User: The target is a PIN domain-containing protein from Bacteroidota.

Target sequence: MVLDTNLVIGYIRRGQSLPTRAIISVIVAAELEAFALKADWGYQKVYVMRTIFERFPPISISEELIPTYAFLDAYSQGKLKETPLLPGVSARNMGKNDLWLAATALYFDEELHTADNDFDHLHGAGVLVVKSV

Starting minibinder: QKYFSKKARRRIRRIVLKNLLRWVLRQKRKGEPLSPEIREQLARIAYAWADPDGRDLARRLRRAAAQ

Backbone model:
Amino acid sequence: MVLDTNLVIGYIRRGQSLPTRAIISVIVAAELEAFALKADWGYQKVYVMRTIFERFPPISISEELIPTYAFLDAYSQGKLKETPLLPGVSARNMGKNDLWLAATALYFDEELHTADNDFDHLHGAGVLVVKSV
Amino acid sequence: QKYFSKKARRRIRRIVLKNLLRWVLRQKRKGEPLSPEIREQLARIAYAWADPDGRDLARRLRRAAAQ
């Protein structure tokens, strides 16, 4: 399962272990590192974050994701003739980090776990979005 | 390059078809029927993407969407 950044922050703040099958994108790792700096995290939270990266080594963005990223971006903007947005779904311009995360989940055939509504339209593109609240 | 390989495009299509099928089956288990418009669009996708590697998935998606 691919976790978004906000879910990982929640696990750290609650002192909870990540699910054993968690996948951490390098995008999530970078956002988490930046969040830790901006939130002025102390020694204990930073130590937990480092331990997470040791147990769940962040996966890199590779060239293999390019076609999937392009598909999801064009799908989200309603630009694909063969796979238009589902009826009743409005076009949207997804954030680049969100696109990479969704592309990671789709390409590796993993569930995308998020509390964010920004992925809700992606069911129509075959992204397995799991809302975790 | 401007274009991606035919192999990469086929892989994405198979995963999408499989996951659309999973999504349809989940909606049915929840008792949340798909609208006729959504059913028609899923059938069109299944027909358009029925390449040799995805033919069985495309057939299953068409059947699940029709029910």

All structures and binding effects here are computed, not measured in an experiment.

What does W49I do in the binder?

Advisor: Trp49, in the binder's second helix, rests against target Phe71 and Thr83 and hydrogen-bonds to Glu82. The variant is predicted to bind about as well, so the starting sequence remains the working design. Ile49 only grazes target Glu82 and Thr83, which suggests that the large ring and its hydrogen bond are dispensable.

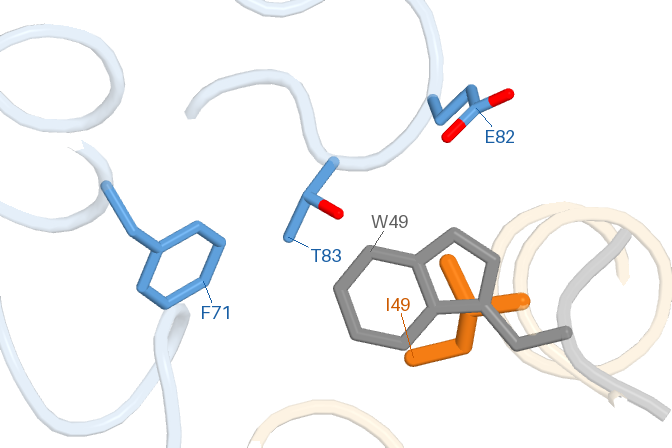
W49I beside target Phe71, Glu82 and Thr83, with the old side chain gray, the new one orange and target residues blue. Throughout, dashed lines are the polar contacts of just the one model drawn; the text goes by what most predictions agree on, which may be fewer bonds.

User: What about I15S, in the first helix?

Advisor: Ile15 lies against target Asp109. With serine there, the design is predicted to bind much better, and it becomes the working design. Ser15 hydrogen-bonds to Asp109, whose charged carboxylate probably prefers a hydroxyl neighbor to a hydrocarbon. Gains elsewhere may contribute: binder Ala8 meets target Pro67, Arg22 meets target Leu128, and Trp23 hydrogen-bonds to target His123.

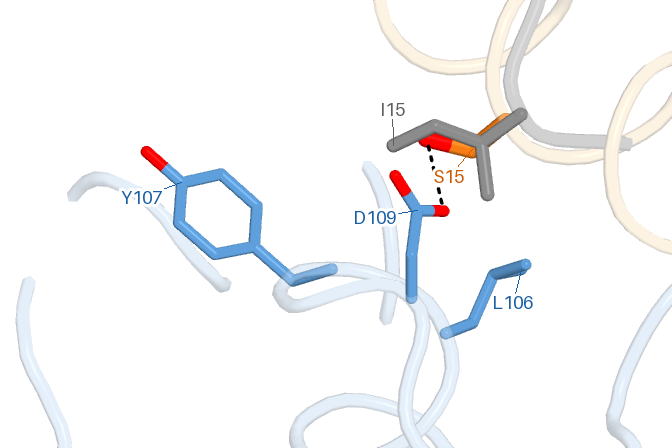
I15S with target Leu106, Tyr107 and Asp109.

User: How do V16I, N19D and I38W fare together?

Advisor: Val16 sits against target Phe71, Leu106 and Ala125, and Ile38 against target Leu86 and Pro87. Asn19 hydrogen-bonds to target Asp109 and the Gly126 backbone, and touches Leu128. The combination is predicted to be very harmful and is dropped. No reliable bound arrangement emerges. Aspartate would replace a hydrogen-bond donor with a negative charge beside target Asp109, and the larger side chains may crowd their sites, but no single change can be blamed.

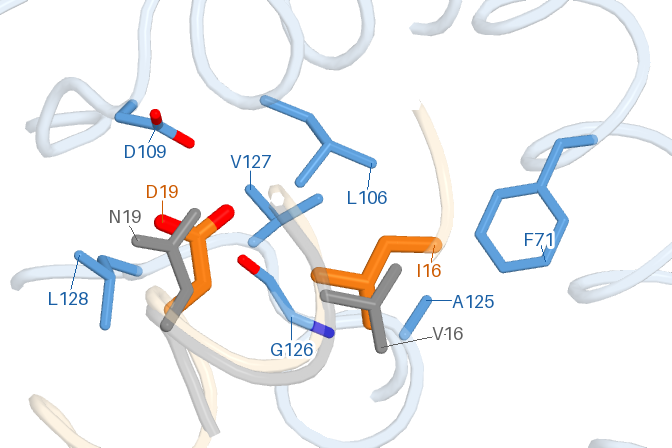
V16I and N19D laid onto the earlier design's pose, with target residues including Phe71, Asp109 and Gly126.

User: And A8S, R11K and E37L?

Advisor: Ala8 touches target Pro67, and Glu37 touches target Pro87. Arg11 lies along target Tyr107 and hydrogen-bonds to its backbone. Predicted binding is about the same, so the working design stays. All three replacements keep those contacts, and Lys11 adds a salt bridge to target Asp109, while binder Val16 and Ile45 lose touch with target Leu106 and Thr83, respectively.

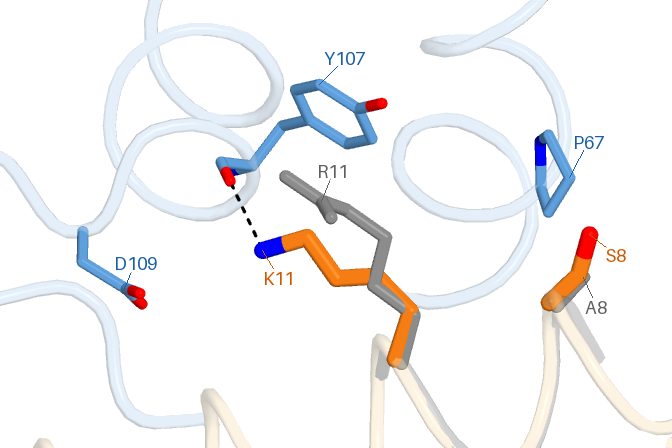
R11K and A8S with target Pro67, Tyr107 and Asp109.

User: What does R11K do alone?

Advisor: It replaces the arginine that contacts target Tyr107, and it is predicted to be harmless, with no gain to carry forward. Lysine keeps the packing and backbone hydrogen bond and again pairs with target Asp109. That salt bridge may only just repay the cost of taking both charges away from water.

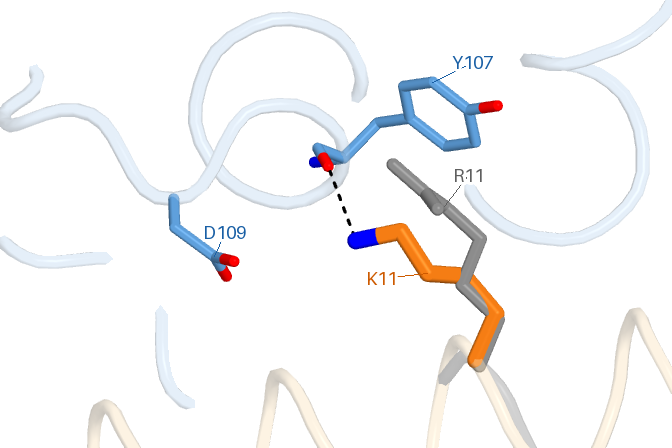
R11K with target Tyr107 and Asp109.

User: What happens with F4Y, N19H and L20V?

Advisor: Phe4, in a binder loop, touches target Pro67 and Ala70. Asn19 hydrogen-bonds to target Asp109 and Gly126, and Leu20 covers target Gly124 and Gly126. This variant is predicted to bind much worse and is set aside. It cannot be placed on the target with confidence. Histidine may not reproduce asparagine's bonding geometry, and valine may be too short, though their effects are not separated from that of F4Y.

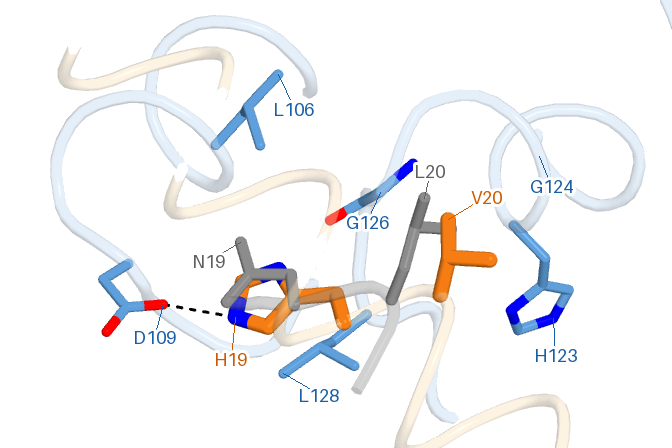
N19H and L20V with target residues including Asp109, Gly124 and Gly126.

User: What about Q41L, in the second helix?

Advisor: Gln41 hydrogen-bonds to the backbone of target Pro84 and Leu85 and leans on Leu86. Leucine is predicted to be very harmful, so glutamine stays. Leu41 touches target Pro84 and Leu86, but its side chain cannot form hydrogen bonds. Binder Trp23 and Ile45 also lose contacts with this target loop, suggesting that the glutamine helps hold it against the binder.

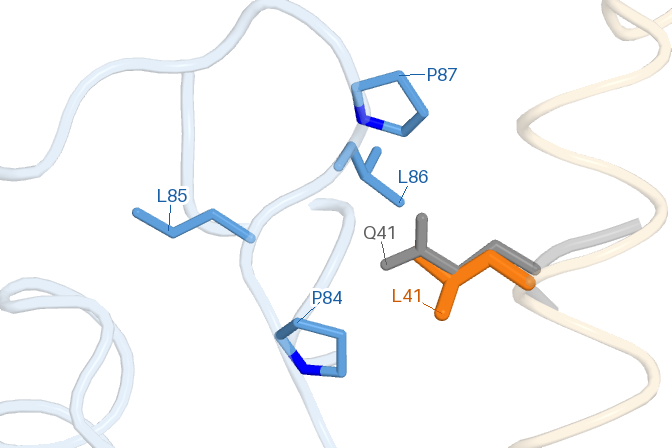
Q41L with target Pro84, Leu85, Leu86 and Pro87.

User: How about R44Q, I45Y and W49L?

Advisor: Arg44 has no lasting contact with the target, Ile45 touches target Thr83, and Trp49 contacts target Phe71, Glu82 and Thr83. Together the changes are predicted to be helpful, and all three join Ser15 in the working design. Tyr45 lies along target Thr83, Pro84 and Leu86, hydrogen-bonding to Tyr75 and the Pro84 backbone. Leu49 keeps the Thr83 contact, Gln44 stays free, and binder Ala48 now meets target Glu82. Tyrosine's mix of ring and hydroxyl is a plausible source of the gain, but this variant does not isolate it.

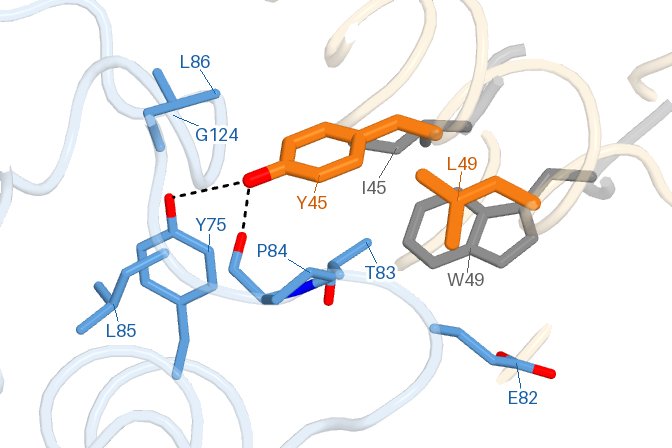
I45Y and W49L with target residues including Tyr75, Thr83, Pro84 and Leu86.

User: What does Y45W do?

Advisor: Tyr45 makes those hydrogen bonds to target Tyr75 and Pro84 while resting on the loop. The tryptophan variant is predicted to bind much worse, and tyrosine is retained. Trp45 touches the same target residues plus Gly124, but forms neither bond. A broader ring apparently cannot make up for a well-placed hydroxyl.

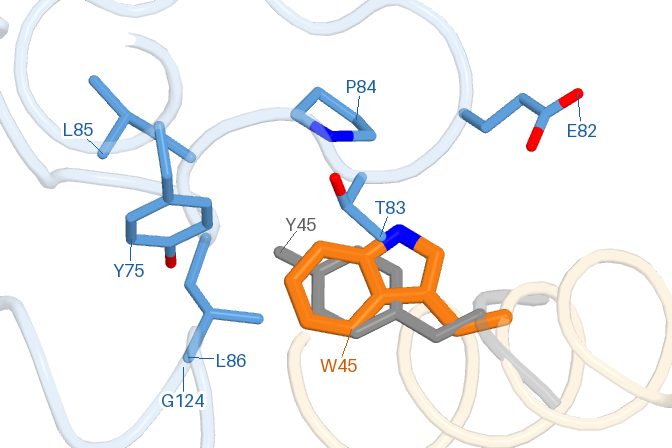
Y45W with target residues including Tyr75, Pro84 and Gly124.

User: What is the effect of R11K on this working design?

Advisor: Arg11 still holds target Tyr107 through packing and a backbone hydrogen bond. The swap leaves predicted binding essentially unchanged and is not adopted. Lys11 preserves both interactions and forms a salt bridge with target Asp109, whose backbone also gains a hydrogen bond from binder Arg22. Extra polar contacts need not bring a net benefit.

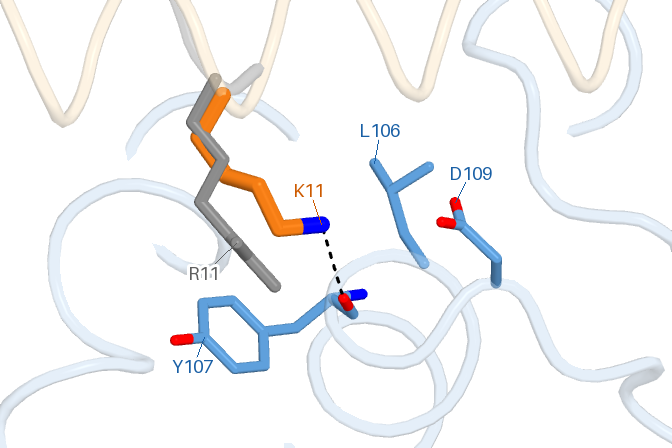
R11K with target Leu106, Tyr107 and Asp109.

User: And I38E?

Advisor: Ile38, in the second helix, sits against target Leu86. The change is predicted to be very harmful and is discarded. Glu38 only brushes target Pro87, and binder Trp23 loses target Leu86, although binder Leu42 now reaches it. A charged side chain probably suits this nonpolar patch poorly.

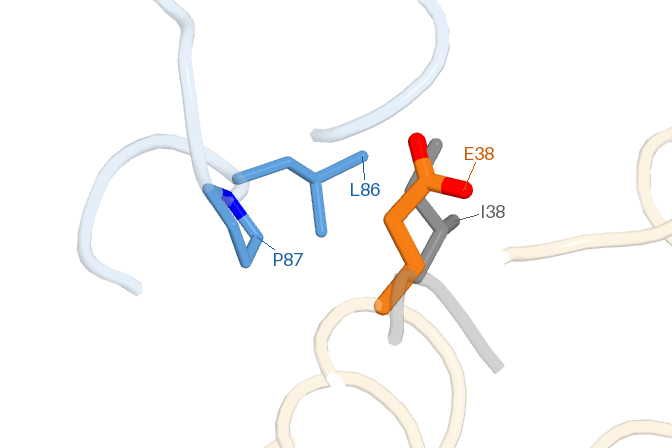
I38E with target Leu86 and Pro87.

User: What if R11K, R13A and I38E come together?

Advisor: Arg11 contacts target Tyr107, Arg13 forms a salt bridge with target Glu82, and Ile38 touches target Leu86. The result is predicted to bind much worse, leaving the working design as it is. Lys11 keeps its hold on Tyr107, Ala13 loses the bridge, and Glu38 rests on target Pro87. Binder Trp23 loses both its contact with target Leu86 and its hydrogen bond to His123. Since I38E alone brings a large predicted loss, the cost of R13A is unclear.

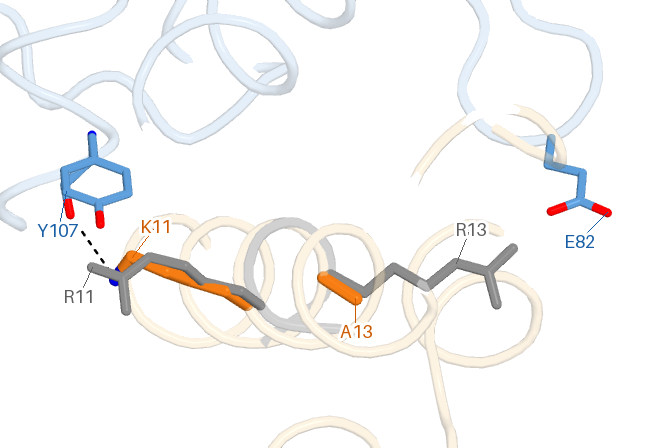
R11K and R13A with target Glu82 and Tyr107.

User: How do R11K, L20V and L25R fare?

Advisor: Arg11 lies on target Tyr107 and Leu20 on target Gly124 and Gly126, while Leu25 has no consistent target partner. This set is predicted to be harmful and is not kept. Lys11 maintains the Tyr107 contacts and Arg25 stays off the target, but Val20 only skims target His123 and the two glycines. Glycines offer no side chain to meet, so leucine's reach may matter, although an effect of L25R on the binder itself cannot be excluded.

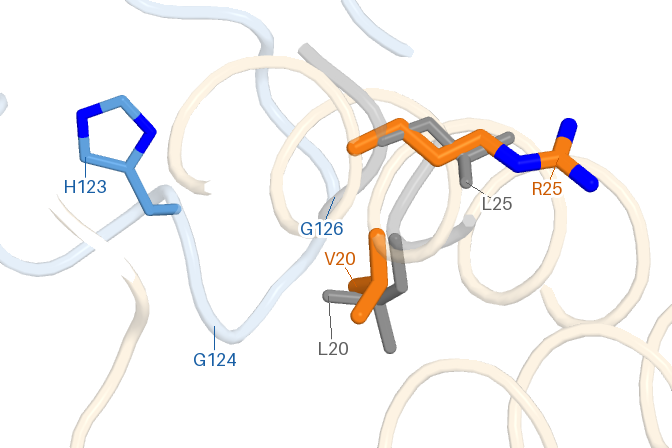
L20V and L25R with target His123, Gly124 and Gly126.

User: What about K30A?

Advisor: Lys30, in the first helix, makes no sustained contact with the target. Alanine is predicted to be harmless but no improvement, so lysine remains. Ala30 does not engage the target either, which likely explains the indifference.

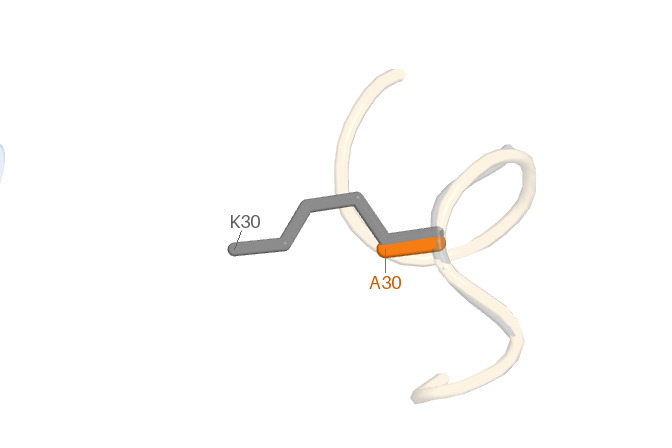
K30A, with no target residue near enough to draw.

User: What does Q41F do?

Advisor: Gln41 bonds to the backbone of target Pro84 and Leu85, and in this design touches Leu86 and Pro87. With phenylalanine, the design is predicted to bind worse, so the change is dropped. The ring contacts target Pro84, Leu86 and Pro87 without those hydrogen bonds, and binder Tyr45 loses its own bond to Pro84. As with leucine, nonpolar contact seems a poor substitute for an amide that pairs with the loop's backbone.

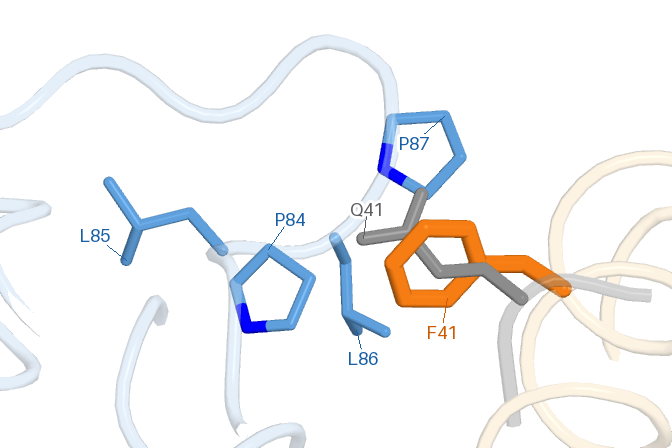
Q41F with target Pro84, Leu85, Leu86 and Pro87.

User: And Q1N, I38F and L49F?

Advisor: Gln1 grazes target Leu80, Ile38 touches target Leu86, and Leu49 touches target Thr83. These changes are predicted to be very harmful together, and none is kept. Asn1 has no stable contact, and both phenylalanines keep their predecessors' partners. Despite some gains elsewhere, binder Leu20 loses target Gly124, and Trp23 loses target Leu86 and its bond to His123. The bulkier Phe38 may disturb these residues, but it is not tested alone.

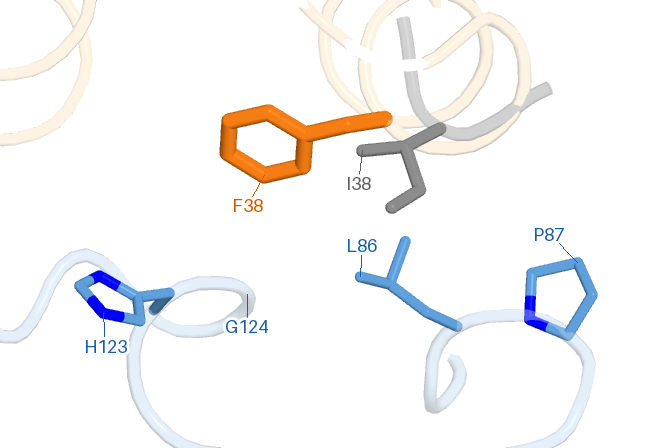
I38F with target Leu86, Pro87, His123 and Gly124.

User: What happens with V16S?

Advisor: Val16 nestles against target Phe71 and Ala125. The serine variant is predicted to bind much worse, so valine stays. There is no dependable bound structure from which to read new contacts. A small polar side chain probably leaves this hydrophobic spot underfilled and its own hydroxyl without a partner, unlike neighboring Ser15, which faces a carboxylate.

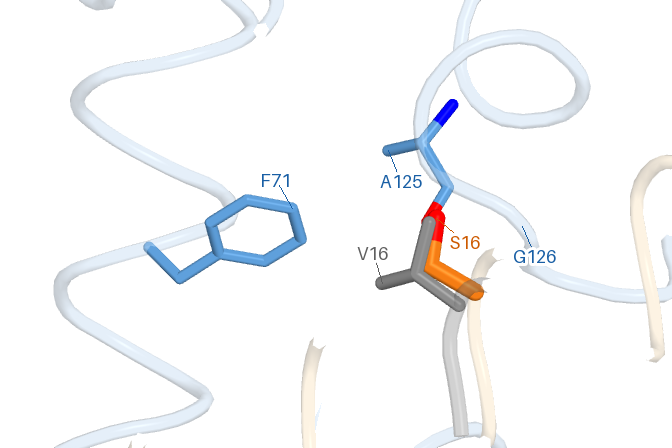
V16S with target Phe71, Ala125 and Gly126.

User: How about F4L, R11A and Q41L?

Advisor: Phe4 touches target Pro67 and Ala70, Arg11 bonds to the backbone of target Tyr107, and Gln41 to that of target Pro84 and Leu85. The trio is predicted to be very harmful and is not carried forward. Its placement on the target is uncertain. Q41L alone causes a large predicted loss in an earlier design and could suffice here, so the roles of Phe4 and Arg11 remain unresolved.

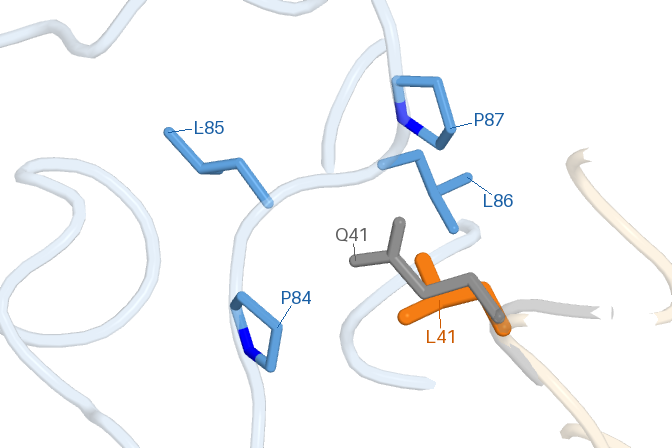
Q41L with target Pro84, Leu85, Leu86 and Pro87.

User: What does R26I do?

Advisor: Arg26, in the first helix, forms a salt bridge with target Glu111. The variant is predicted to bind worse, and arginine is retained. Ile26 finds no regular partner on the target, so the likely cost is a charge pair lost with nothing in return.

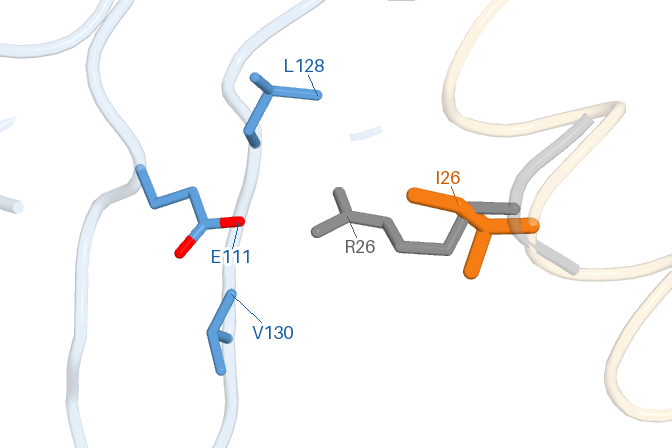
R26I with target Glu111, Leu128 and Val130.

User: Which design is best overall, and what does this target want from a binder?

Advisor: The best carries I15S, R44Q, I45Y and W49L. It is predicted to bind much better than the start, with a confidently modelled interface.

Final sequence: QKYFSKKARRRIRRSVLKNLLRWVLRQKRKGEPLSPEIREQLAQYAYALADPDGRDLARRLRRAAAQ

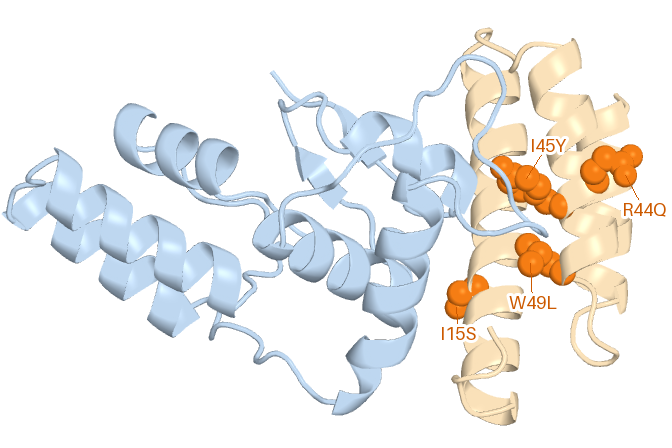
The whole final complex, with the target pale blue, the binder pale orange and side chains that differ from the start as orange spheres.

On the binder's first helix, the predictions favor a small hydrogen-bond donor, Ser15, facing target Asp109, a nonpolar Val16 against target Phe71 and Ala125, and a positive Arg26 near target Glu111. Asn19's amide and Leu20's reach also appear worth keeping, though that evidence comes from combined changes. Position 11 accepts arginine or lysine.

On the second helix, they favor side chains that both rest on the target loop around Pro84 and hydrogen-bond to its backbone, as Gln41 and Tyr45 do. An aliphatic Ile38 suits target Leu86, which binder Trp23 also touches; that tryptophan contact disappears in several variants with large predicted losses. Position 49 does not need a large ring.

The predictions argue against putting polarity at position 16, against negative charge or possibly extra bulk at 38, and against trading the hydrogen bonds at 41 and 45 for more hydrophobic surface.